The target is a STAS domain-containing protein from Xanthocytophaga.

Target sequence: MSKGVDIICNDQAEGVAQLTISGNLTLRNATTVKQALIEAQDKYKYLSVLLSEVNALDVSVIQIIMAAKSSNPAIQWNITLSDDIQTLLVRAGLTL

Starting minibinder sequence: SKIAELEKDGKNKEAVKAMKKLAKAMKEGKPVPELMKELKEALKNSDMTQKDFKKVMDELLKQ

Structure prediction before any mutation:
């Protein structure tokens, strides 16, 4: 269907934000995802990142997520993936 | 604790309650836009300092 990524930031209270990322988390959209994560972690001390309704996930975005987790362990991650995508991660020996 | 102190203060009680709901939803990966709106409204009636707000949020989000 759509080849795009959807990124929504809810930030109505004092340095607190939830960043919701959905759609195609692929090489085509990797820079958009990376830039959104960089901007959010620079702007908000209390950041939640939710991945939901993920249609596709490439190694490029997996690496971006892993780097963000390593560089800022305070981010609250909640990642919901379809059975198909989860199976691919397990077979690749990756945990998000 | 700072949470217990603020909960005794009637001006700050609703803000702390909203902060607890927000922190729980963040840890559970639930949508927070209504909770952020609730917190923003509760803070309008609160005299909680930024220092105290940060201390409470740090405590609530500590793993």
């Amino acid at each position: 269907m759509s080849k795009g990524v959807d990124i929504i930031c809810n930030d109505q209270a004092e340095g607190v934000a939830q960043l919701t990322i959905s759609g195609n988390l692929t090489l085509r959209n990797a820079t958009t995802v990376k830039q959104a994560l960089i901007e959010a972690q620079d702007k908000y001390k209390y950041l939640s990142v939710l991945l939901s309704e993920v249609n596709a996930l490439d190694v490029s975005v997996i690496q971006i997520i892993m780097a963000a987790k390593s560089s800022n362990p305070a981010i609250q991650w909640n990642i919901t993936l379809s059975d198909d995508i989860q199976t691919l991660l397990v077979r690749a020996g990756l945990t998000l | 604790s700072k949470i217990a102190e603020l909960e005794k203060d009637g001006k700050n009680k609703e803000a702390v309650k909203a902060m607890k709901k927000l922190a729980k939803a963040m840890k559970e990966g639930k949508p927070v836009p209504e909770l952020m709106k609730e917190l923003k409204e509760a803070l309008k009636n609160s005299d909680m300092t930024q220092k105290d707000f940060k201390k409470v949020m740090d405590e609530l989000l500590k793993q």

Every structure and outcome described here is a computed prediction, not a measurement.

Problem: In the binder's second helix, Lys27 grazes target Gln76 and Asn78; in its fourth, Met57 rests against target Tyr46. Does Lys27Tyr with Met57Phe improve the fit over the starting design, the initial reference?

Solution: No, predicted binding worsens, and the reference stands. The candidate has no reliable bound arrangement. A rigid ring may fit beside Tyr46 less easily than flexible methionine, but either mutation could be responsible.

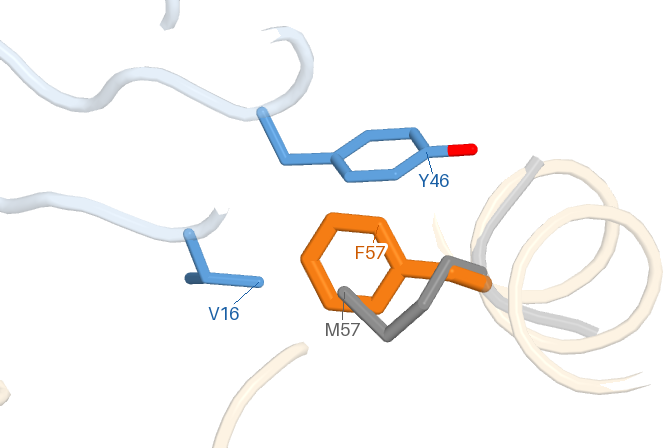
Met57Phe is overlaid on the reference pose, with the old side chain gray, the new one orange, and target Val16 and Tyr46 blue. Throughout, dashed lines are the polar contacts of just the one model drawn; only those that persist from model to model count as bonds in the text.

Problem: Binder Met26, in helix 2, nestles against target Val16, Tyr46, Leu47 and Ser48, while binder Glu28 just brushes target Asn78. Would a candidate with Met26Val and Glu28Ile outcompete the reference?

Solution: No, it is predicted to lose, and both mutations are dropped. Its placement on the target is uncertain. Valine may be too short to fill methionine's place, although this pair cannot separate that effect from the loss of glutamate.

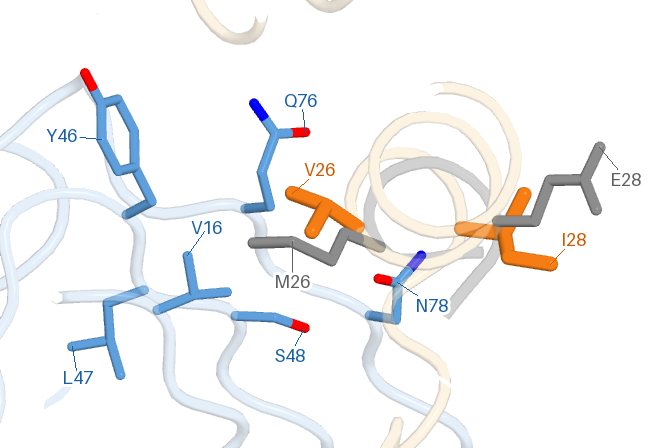
Met26Val and Glu28Ile are laid onto the reference pose near target Val16, Tyr46, Leu47, Ser48 and Asn78.

Problem: Binder Gly10, in helix 2, makes no lasting contact, and Lys40, in helix 3, only skims target Gln12. Is binding lower or higher after Gly10Pro and Lys40Gln?

Solution: Lower, by prediction, so neither is kept. No dependable pose emerges. Proline can disturb a helix and glutamine removes a positive charge, and either might contribute.

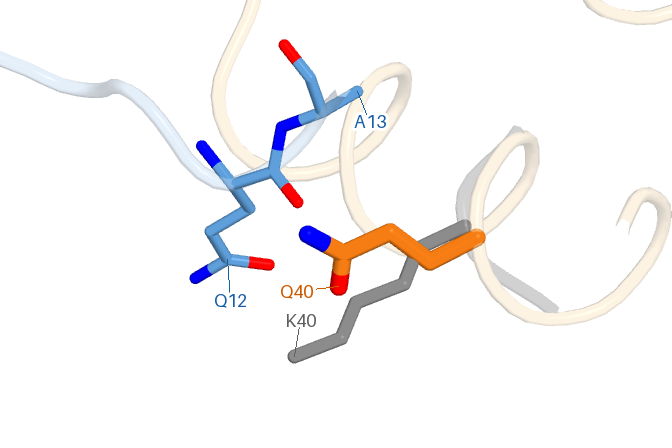
Lys40Gln is superimposed on the reference pose beside target Gln12 and Ala13.

Problem: Binder Met36, in helix 3, lies against target Asn10, Val16 and Ala17, whereas binder Gln50, in helix 4, has no regular partner on the target. Does Met36Tyr with Gln50Arg improve complementarity?

Solution: No, modelled binding worsens, and the reference is unchanged. The candidate cannot be placed with confidence. Tyrosine's hydroxyl may be awkward to bury near Val16, but the added arginine could also matter.

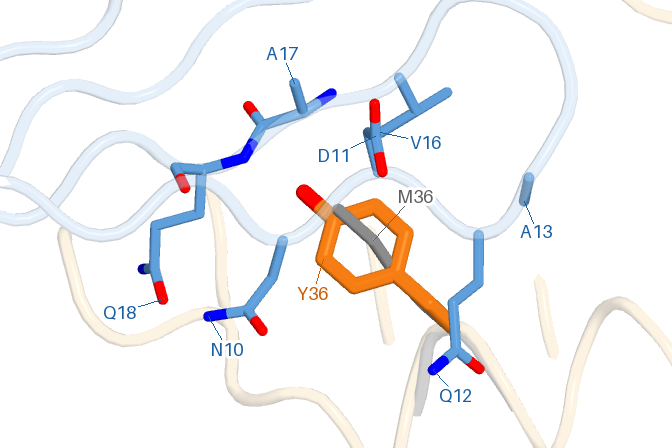
Met36Tyr is overlaid on the reference pose among target residues including Asn10, Val16 and Ala17.

Problem: Binder Met26 reaches across target Val16, Tyr46, Leu47 and Ser48. Would a candidate carrying Met26Val alone outcompete the reference?

Solution: No, it is expected to lose, so methionine stays. Its pose is unresolved, but this time the loss belongs to one mutation. Short, branched valine probably cannot cover the same stretch of the target's strands, and it is also less suited to a helix.

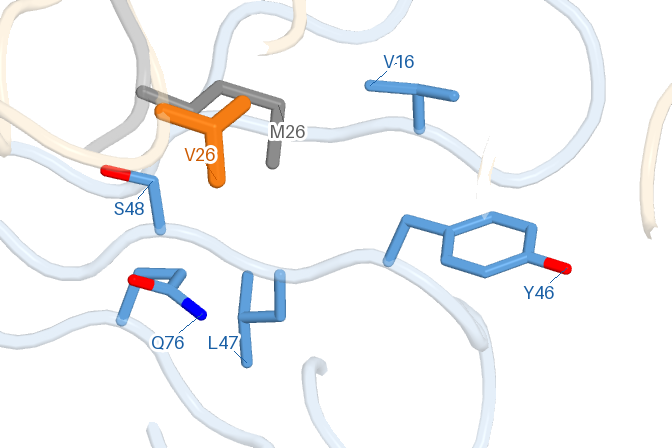
Met26Val is laid onto the reference pose with target Val16, Tyr46, Leu47, Ser48 and Gln76.

Problem: Binder Lys40 sits at the edge of the interface, in glancing contact with target Gln12. Is binding lower or higher after Lys40Leu?

Solution: Predicted binding is lower, and lysine is retained. There is no trustworthy pose to explain why. Both replacements tried here remove a positive charge, which may be useful near the target's acidic residues.

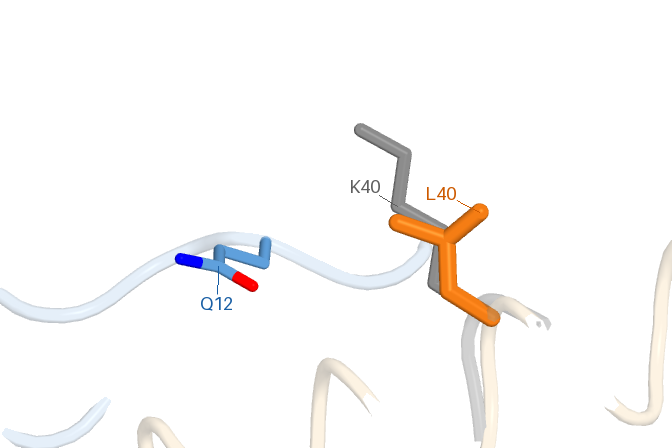
Lys40Leu is superimposed on the reference pose next to target Gln12.

Problem: Binder Pro33, in helix 3, lightly touches target Asn10 and Gln18. Binder Asp58, in helix 4, forms a salt bridge with target Lys45 and both leans on and hydrogen-bonds to target Tyr46. Does Pro33Ala with Asp58Glu improve the fit?

Solution: No, computed binding worsens, and the pair is discarded. The bound geometry is uncertain. Glutamate keeps the charge, but its extra length may misalign the polar contacts; losing proline's rigidity is another possible cause.

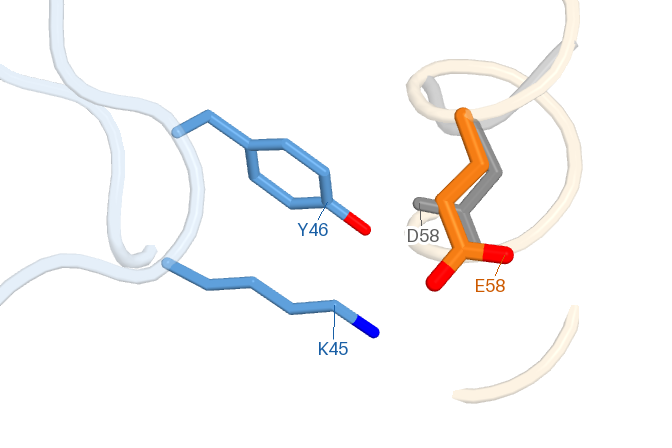
Asp58Glu is overlaid on the reference pose beside target Lys45 and Tyr46.

Problem: Neither binder Lys37, in helix 3, nor Gln50, in helix 4, touches the target consistently. Would a candidate with Lys37Leu and Gln50Asn outcompete the reference?

Solution: No, the prediction has it losing, and the starting design remains the reference. It settles into no clear pose, and the contacts do not explain the loss.

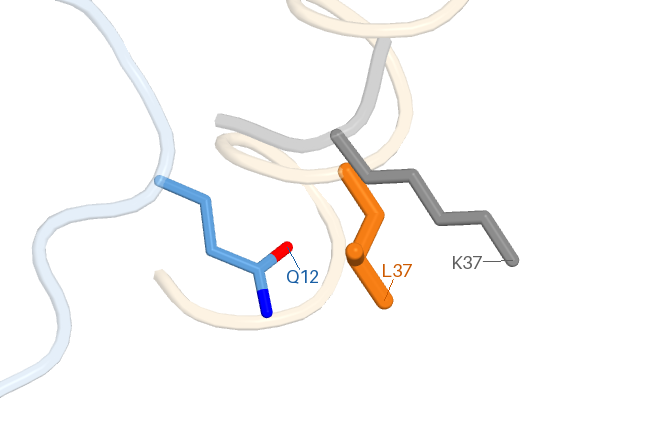
Lys37Leu is shown with target Gln12.

Problem: Binder Leu43, in helix 3, only just reaches Glu14 in a target loop. Is binding lower or higher after Leu43Arg?

Solution: Much higher, by prediction, and this candidate becomes the reference. Arg43 forms a salt bridge with Glu14, and binder Pro31 gains a contact with target Leu50. Leucine offers an acidic group little, whereas arginine's long, positive side chain can pair with it and probably helps fix the binder's orientation.

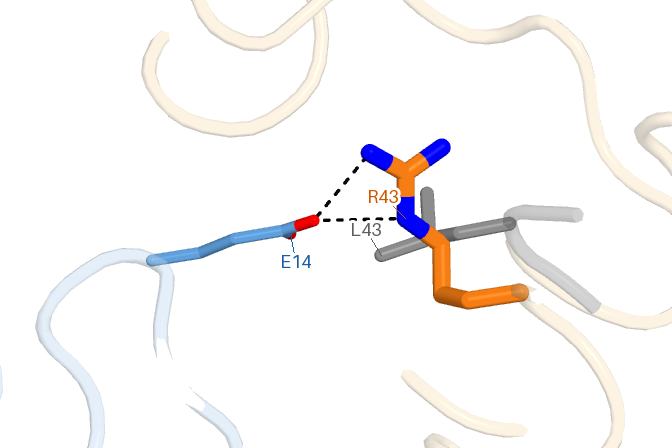
Leu43Arg is shown with target Glu14.

Problem: Binder Pro31, in the loop between helices 2 and 3, now rests on target Leu50, and binder Met57 still meets target Tyr46. Does Pro31Lys with Met57Ile improve complementarity?

Solution: No, predicted binding worsens greatly, so neither is adopted. No reliable pose remains. Lysine may loosen the loop and suit nonpolar Leu50 poorly, while branched isoleucine may fit badly against Tyr46; their shares of the loss are unknown.

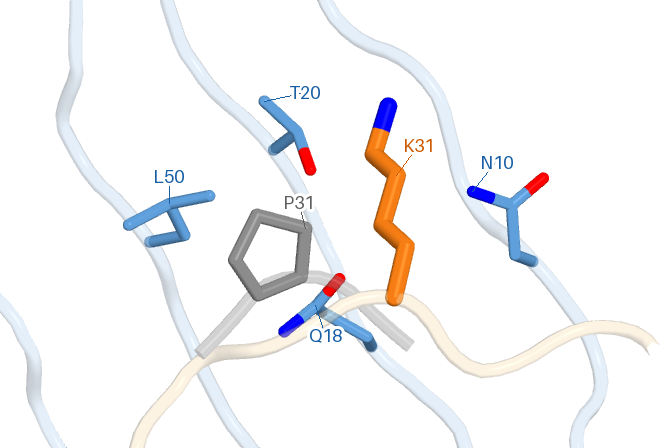
Pro31Lys is shown with target Asn10, Gln18, Thr20 and Leu50.

Problem: Binder Met57 offers target Tyr46 a flexible, nonpolar side chain. Would the Met57Arg candidate outcompete the reference?

Solution: No, it is predicted to lose by a wide margin, and Met57 stays. The binder's position becomes uncertain. Arginine probably brings charge into a spot better suited to nonpolar packing, with target Lys45 nearby as a possible source of repulsion.

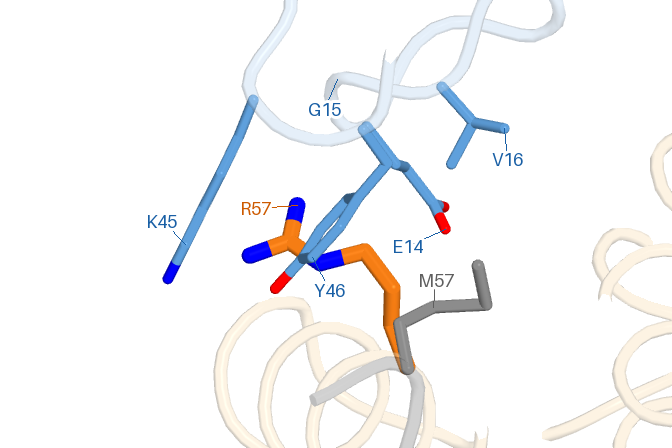
Met57Arg is laid onto the reference pose near target Glu14, Val16, Lys45 and Tyr46.

Problem: Binder Arg43 pairs its charge with target Glu14. Is binding lower or higher after Arg43Asn?

Solution: Far lower in the prediction, so arginine is kept. The candidate lacks a dependable pose. Asparagine is polar but short and neutral, and with leucine also faring far worse than arginine, this position seems to need reach and positive charge.

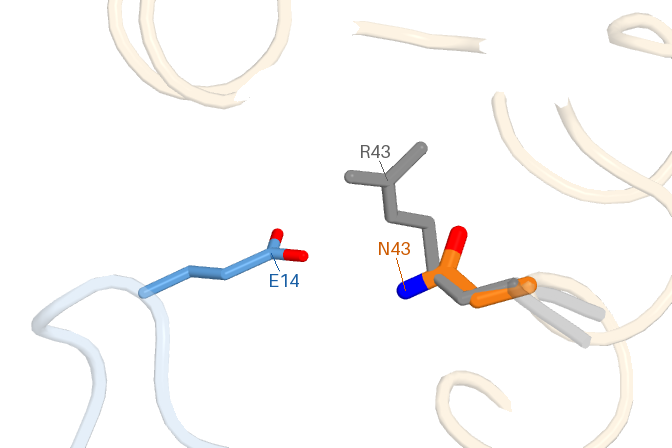
Arg43Asn is superimposed on the reference pose beside target Glu14.

Problem: Binder Val32, in the loop, lies against target Gln18 and shares a backbone hydrogen bond with it. Does Val32Pro improve the fit?

Solution: No, modelled binding worsens sharply, and valine remains. The complex has no well-defined arrangement. Proline lacks a backbone amide hydrogen and restricts the chain's shape, so it may break the bond or bend the loop away from Gln18.

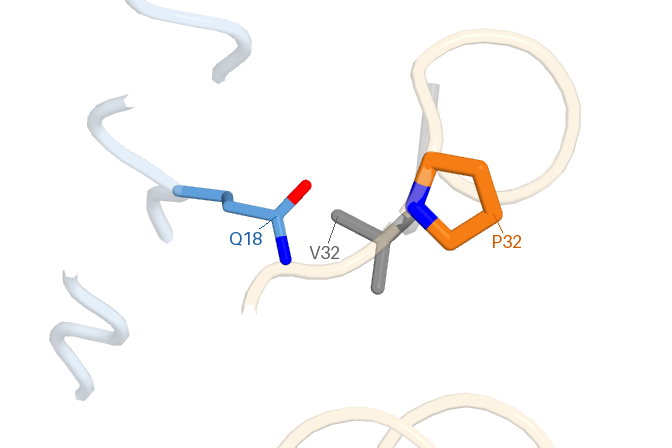
Val32Pro is overlaid on the reference pose beside target Gln18.

Problem: In the current reference, binder Met36 contacts target Asp11, Val16 and Ala17, and binder Lys54, in helix 4, has a backbone hydrogen bond with target Tyr46. Would a candidate with Met36Phe and Lys54Arg outcompete it?

Solution: Yes, it is predicted to, and it becomes the reference, with Leu43Arg carried along. Phe36 spreads across target Asn10, Asp11, Gln12 and Val16, while Arg54 keeps the backbone bond and also lies against Tyr46. Binder Met26 gains a backbone hydrogen bond with target Asn78, and binder Met57 and Leu61 gain packing against target Val16 and Gln76, respectively.

In exchange, binder Pro31 leaves target Leu50, binder Val32 loses its backbone bond with target Gln18, and binder Asp58 loses its salt bridge with target Lys45. Broader packing plausibly outweighs these losses, though neither mutation can be credited alone.

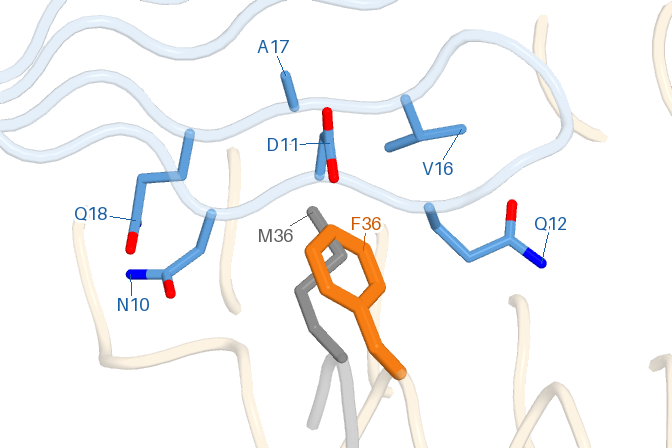
Met36Phe is shown with target Asn10, Asp11, Gln12, Val16, Ala17 and Gln18.

Problem: Binder Leu61, late in helix 4, presses against target Tyr46 and Gln76 and has a backbone hydrogen bond with the latter. Is binding lower or higher after Leu61Met?

Solution: Computed binding is lower, so leucine stays. Met61 only grazes those two residues, and binder Met57 loses its contact with target Val16. Leucine's compact, branched shape probably fills this spot better and supports the neighbouring packing.

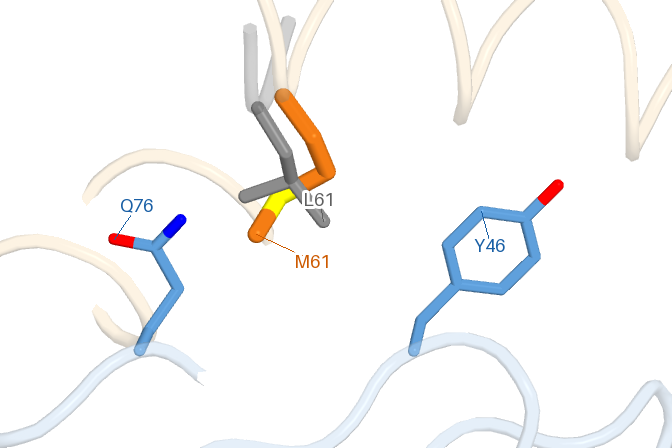
Leu61Met is shown with target Tyr46 and Gln76.

Problem: Binder Pro33 brushes target Asn10, while binder Leu61 sits against target Tyr46 and Gln76. Does Pro33Asn together with Leu61Met improve complementarity?

Solution: No, predicted binding is much worse, and both are dropped. Asn33 hydrogen-bonds to Asn10 and binder Asp58 regains its salt bridge with target Lys45, but Met61 retains only packing against Gln76. The loss is larger than with Leu61Met alone, suggesting that the new polar contacts do not repay the removal of proline.

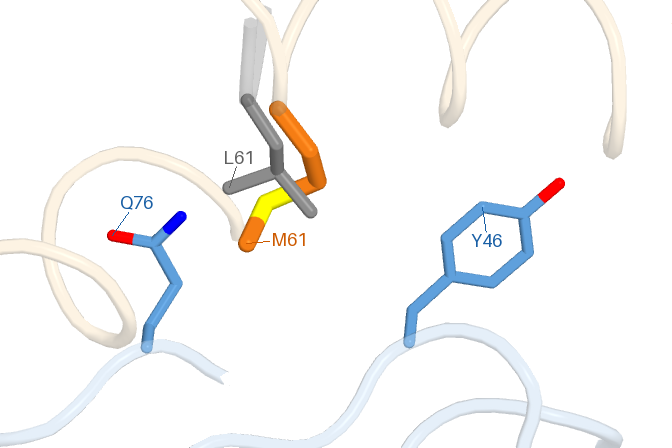
Leu61Met, one mutation of the pair, is shown with target Tyr46 and Gln76.

Problem: Binder Phe53, in helix 4, covers target Glu14 and Val16, and binder Leu61 meets target Tyr46 and Gln76. Would a candidate with Phe53Ala and Leu61Met outcompete the reference?

Solution: No, it is expected to lose heavily, and the reference holds. The binder adopts a different pose, with Ala53 faintly touching target Val90, Arg91 and Gly93, and Met61 making no stable contact. Since Leu61Met alone costs less, the phenylalanine ring probably helps anchor the binder at its original site.

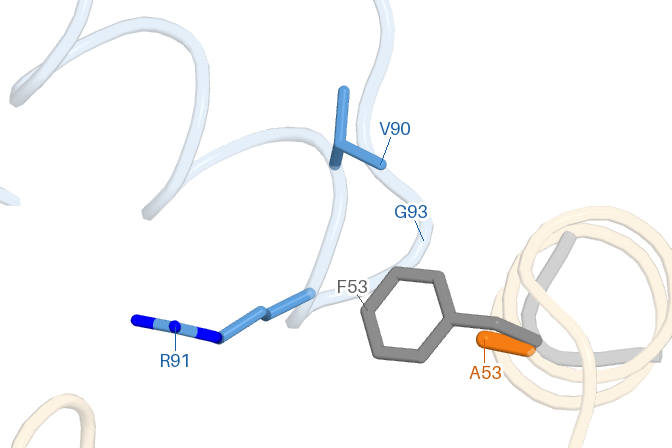
Phe53Ala is shown with target Val90, Arg91 and Gly93, the reference binder laid onto the candidate's pose.

Problem: Binder Gln50, in helix 4, has no persistent contact with the target. Is binding lower or higher after Gln50Lys?

Solution: Far lower, by prediction, so glutamine is retained. Lys50 lies against target Glu14, and binder Arg43 loses its salt bridge there. The backbone hydrogen bonds linking binder Met26 and Arg54 to target Asn78 and Tyr46, respectively, also disappear. Binder Asp58 pairs with target Lys45 again, but Arg54 comes close to that same positive charge. The new lysine may compete with Arg43 for Glu14 and pull the interface out of alignment.

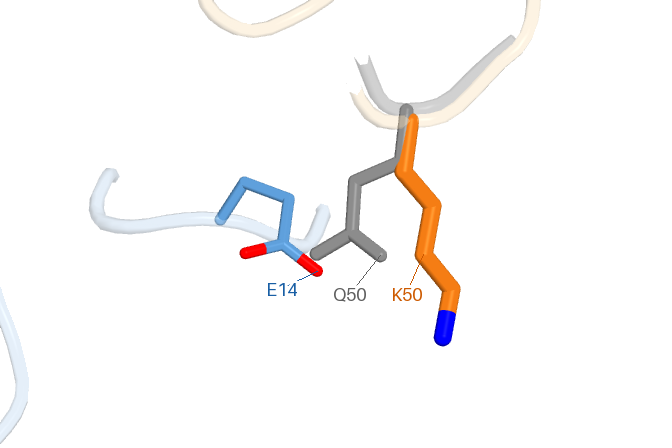
Gln50Lys is shown with target Glu14, the reference binder laid onto the candidate's pose.

The best design overall carries Met36Phe, Leu43Arg and Lys54Arg. It is predicted to bind far better than the starting design, and its interface is modelled with confidence.

Final sequence: SKIAELEKDGKNKEAVKAMKKLAKAMKEGKPVPELFKELKEARKNSDMTQKDFRKVMDELLKQ

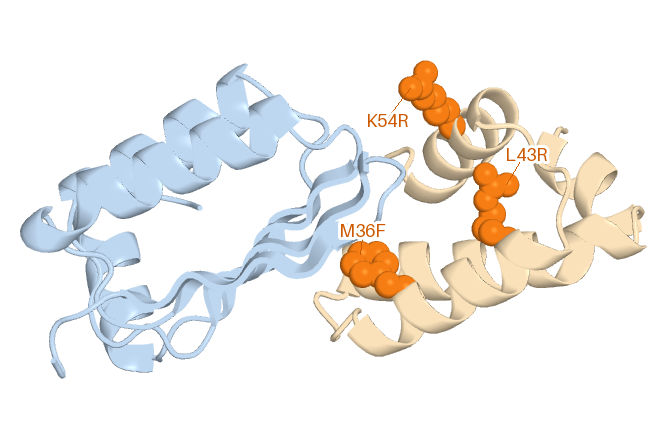
The whole final complex shows the target in pale blue and the binder in pale orange, with the side chains from Met36Phe, Leu43Arg and Lys54Arg as orange spheres.

For this target, the predictions favor a binder that covers the strand residues Val16 and Tyr46 with well-fitted nonpolar side chains and offers the loop residue Glu14 a long, positive partner. Arginine at binder position 43 supplies that partner and is the clearest single gain. The favored packing comes from flexible methionines at binder positions 26 and 57, phenylalanine at 53 and leucine at 61, with phenylalanine at 36 and arginine at 54 supported as a pair. Around this core, binder Asp58 hydrogen-bonds to target Tyr46, binder Val32 and Leu39 rest on target Gln18 and Gln12, respectively, and backbone hydrogen bonds join binder Met26 and Lys27 to target Asn78 and binder Lys30 to target Gln18.

The predictions disfavor shrinking the side chains at binder positions 26, 43 or 53, placing arginine at 57, or exchanging leucine for methionine at 61. They also argue against proline at 32, leucine at 40, and a lysine at 50 that could rival Arg43. An added hydrogen bond or salt bridge is not enough by itself: the favored designs gain contacts while keeping both the central packing and the pairing with target Glu14.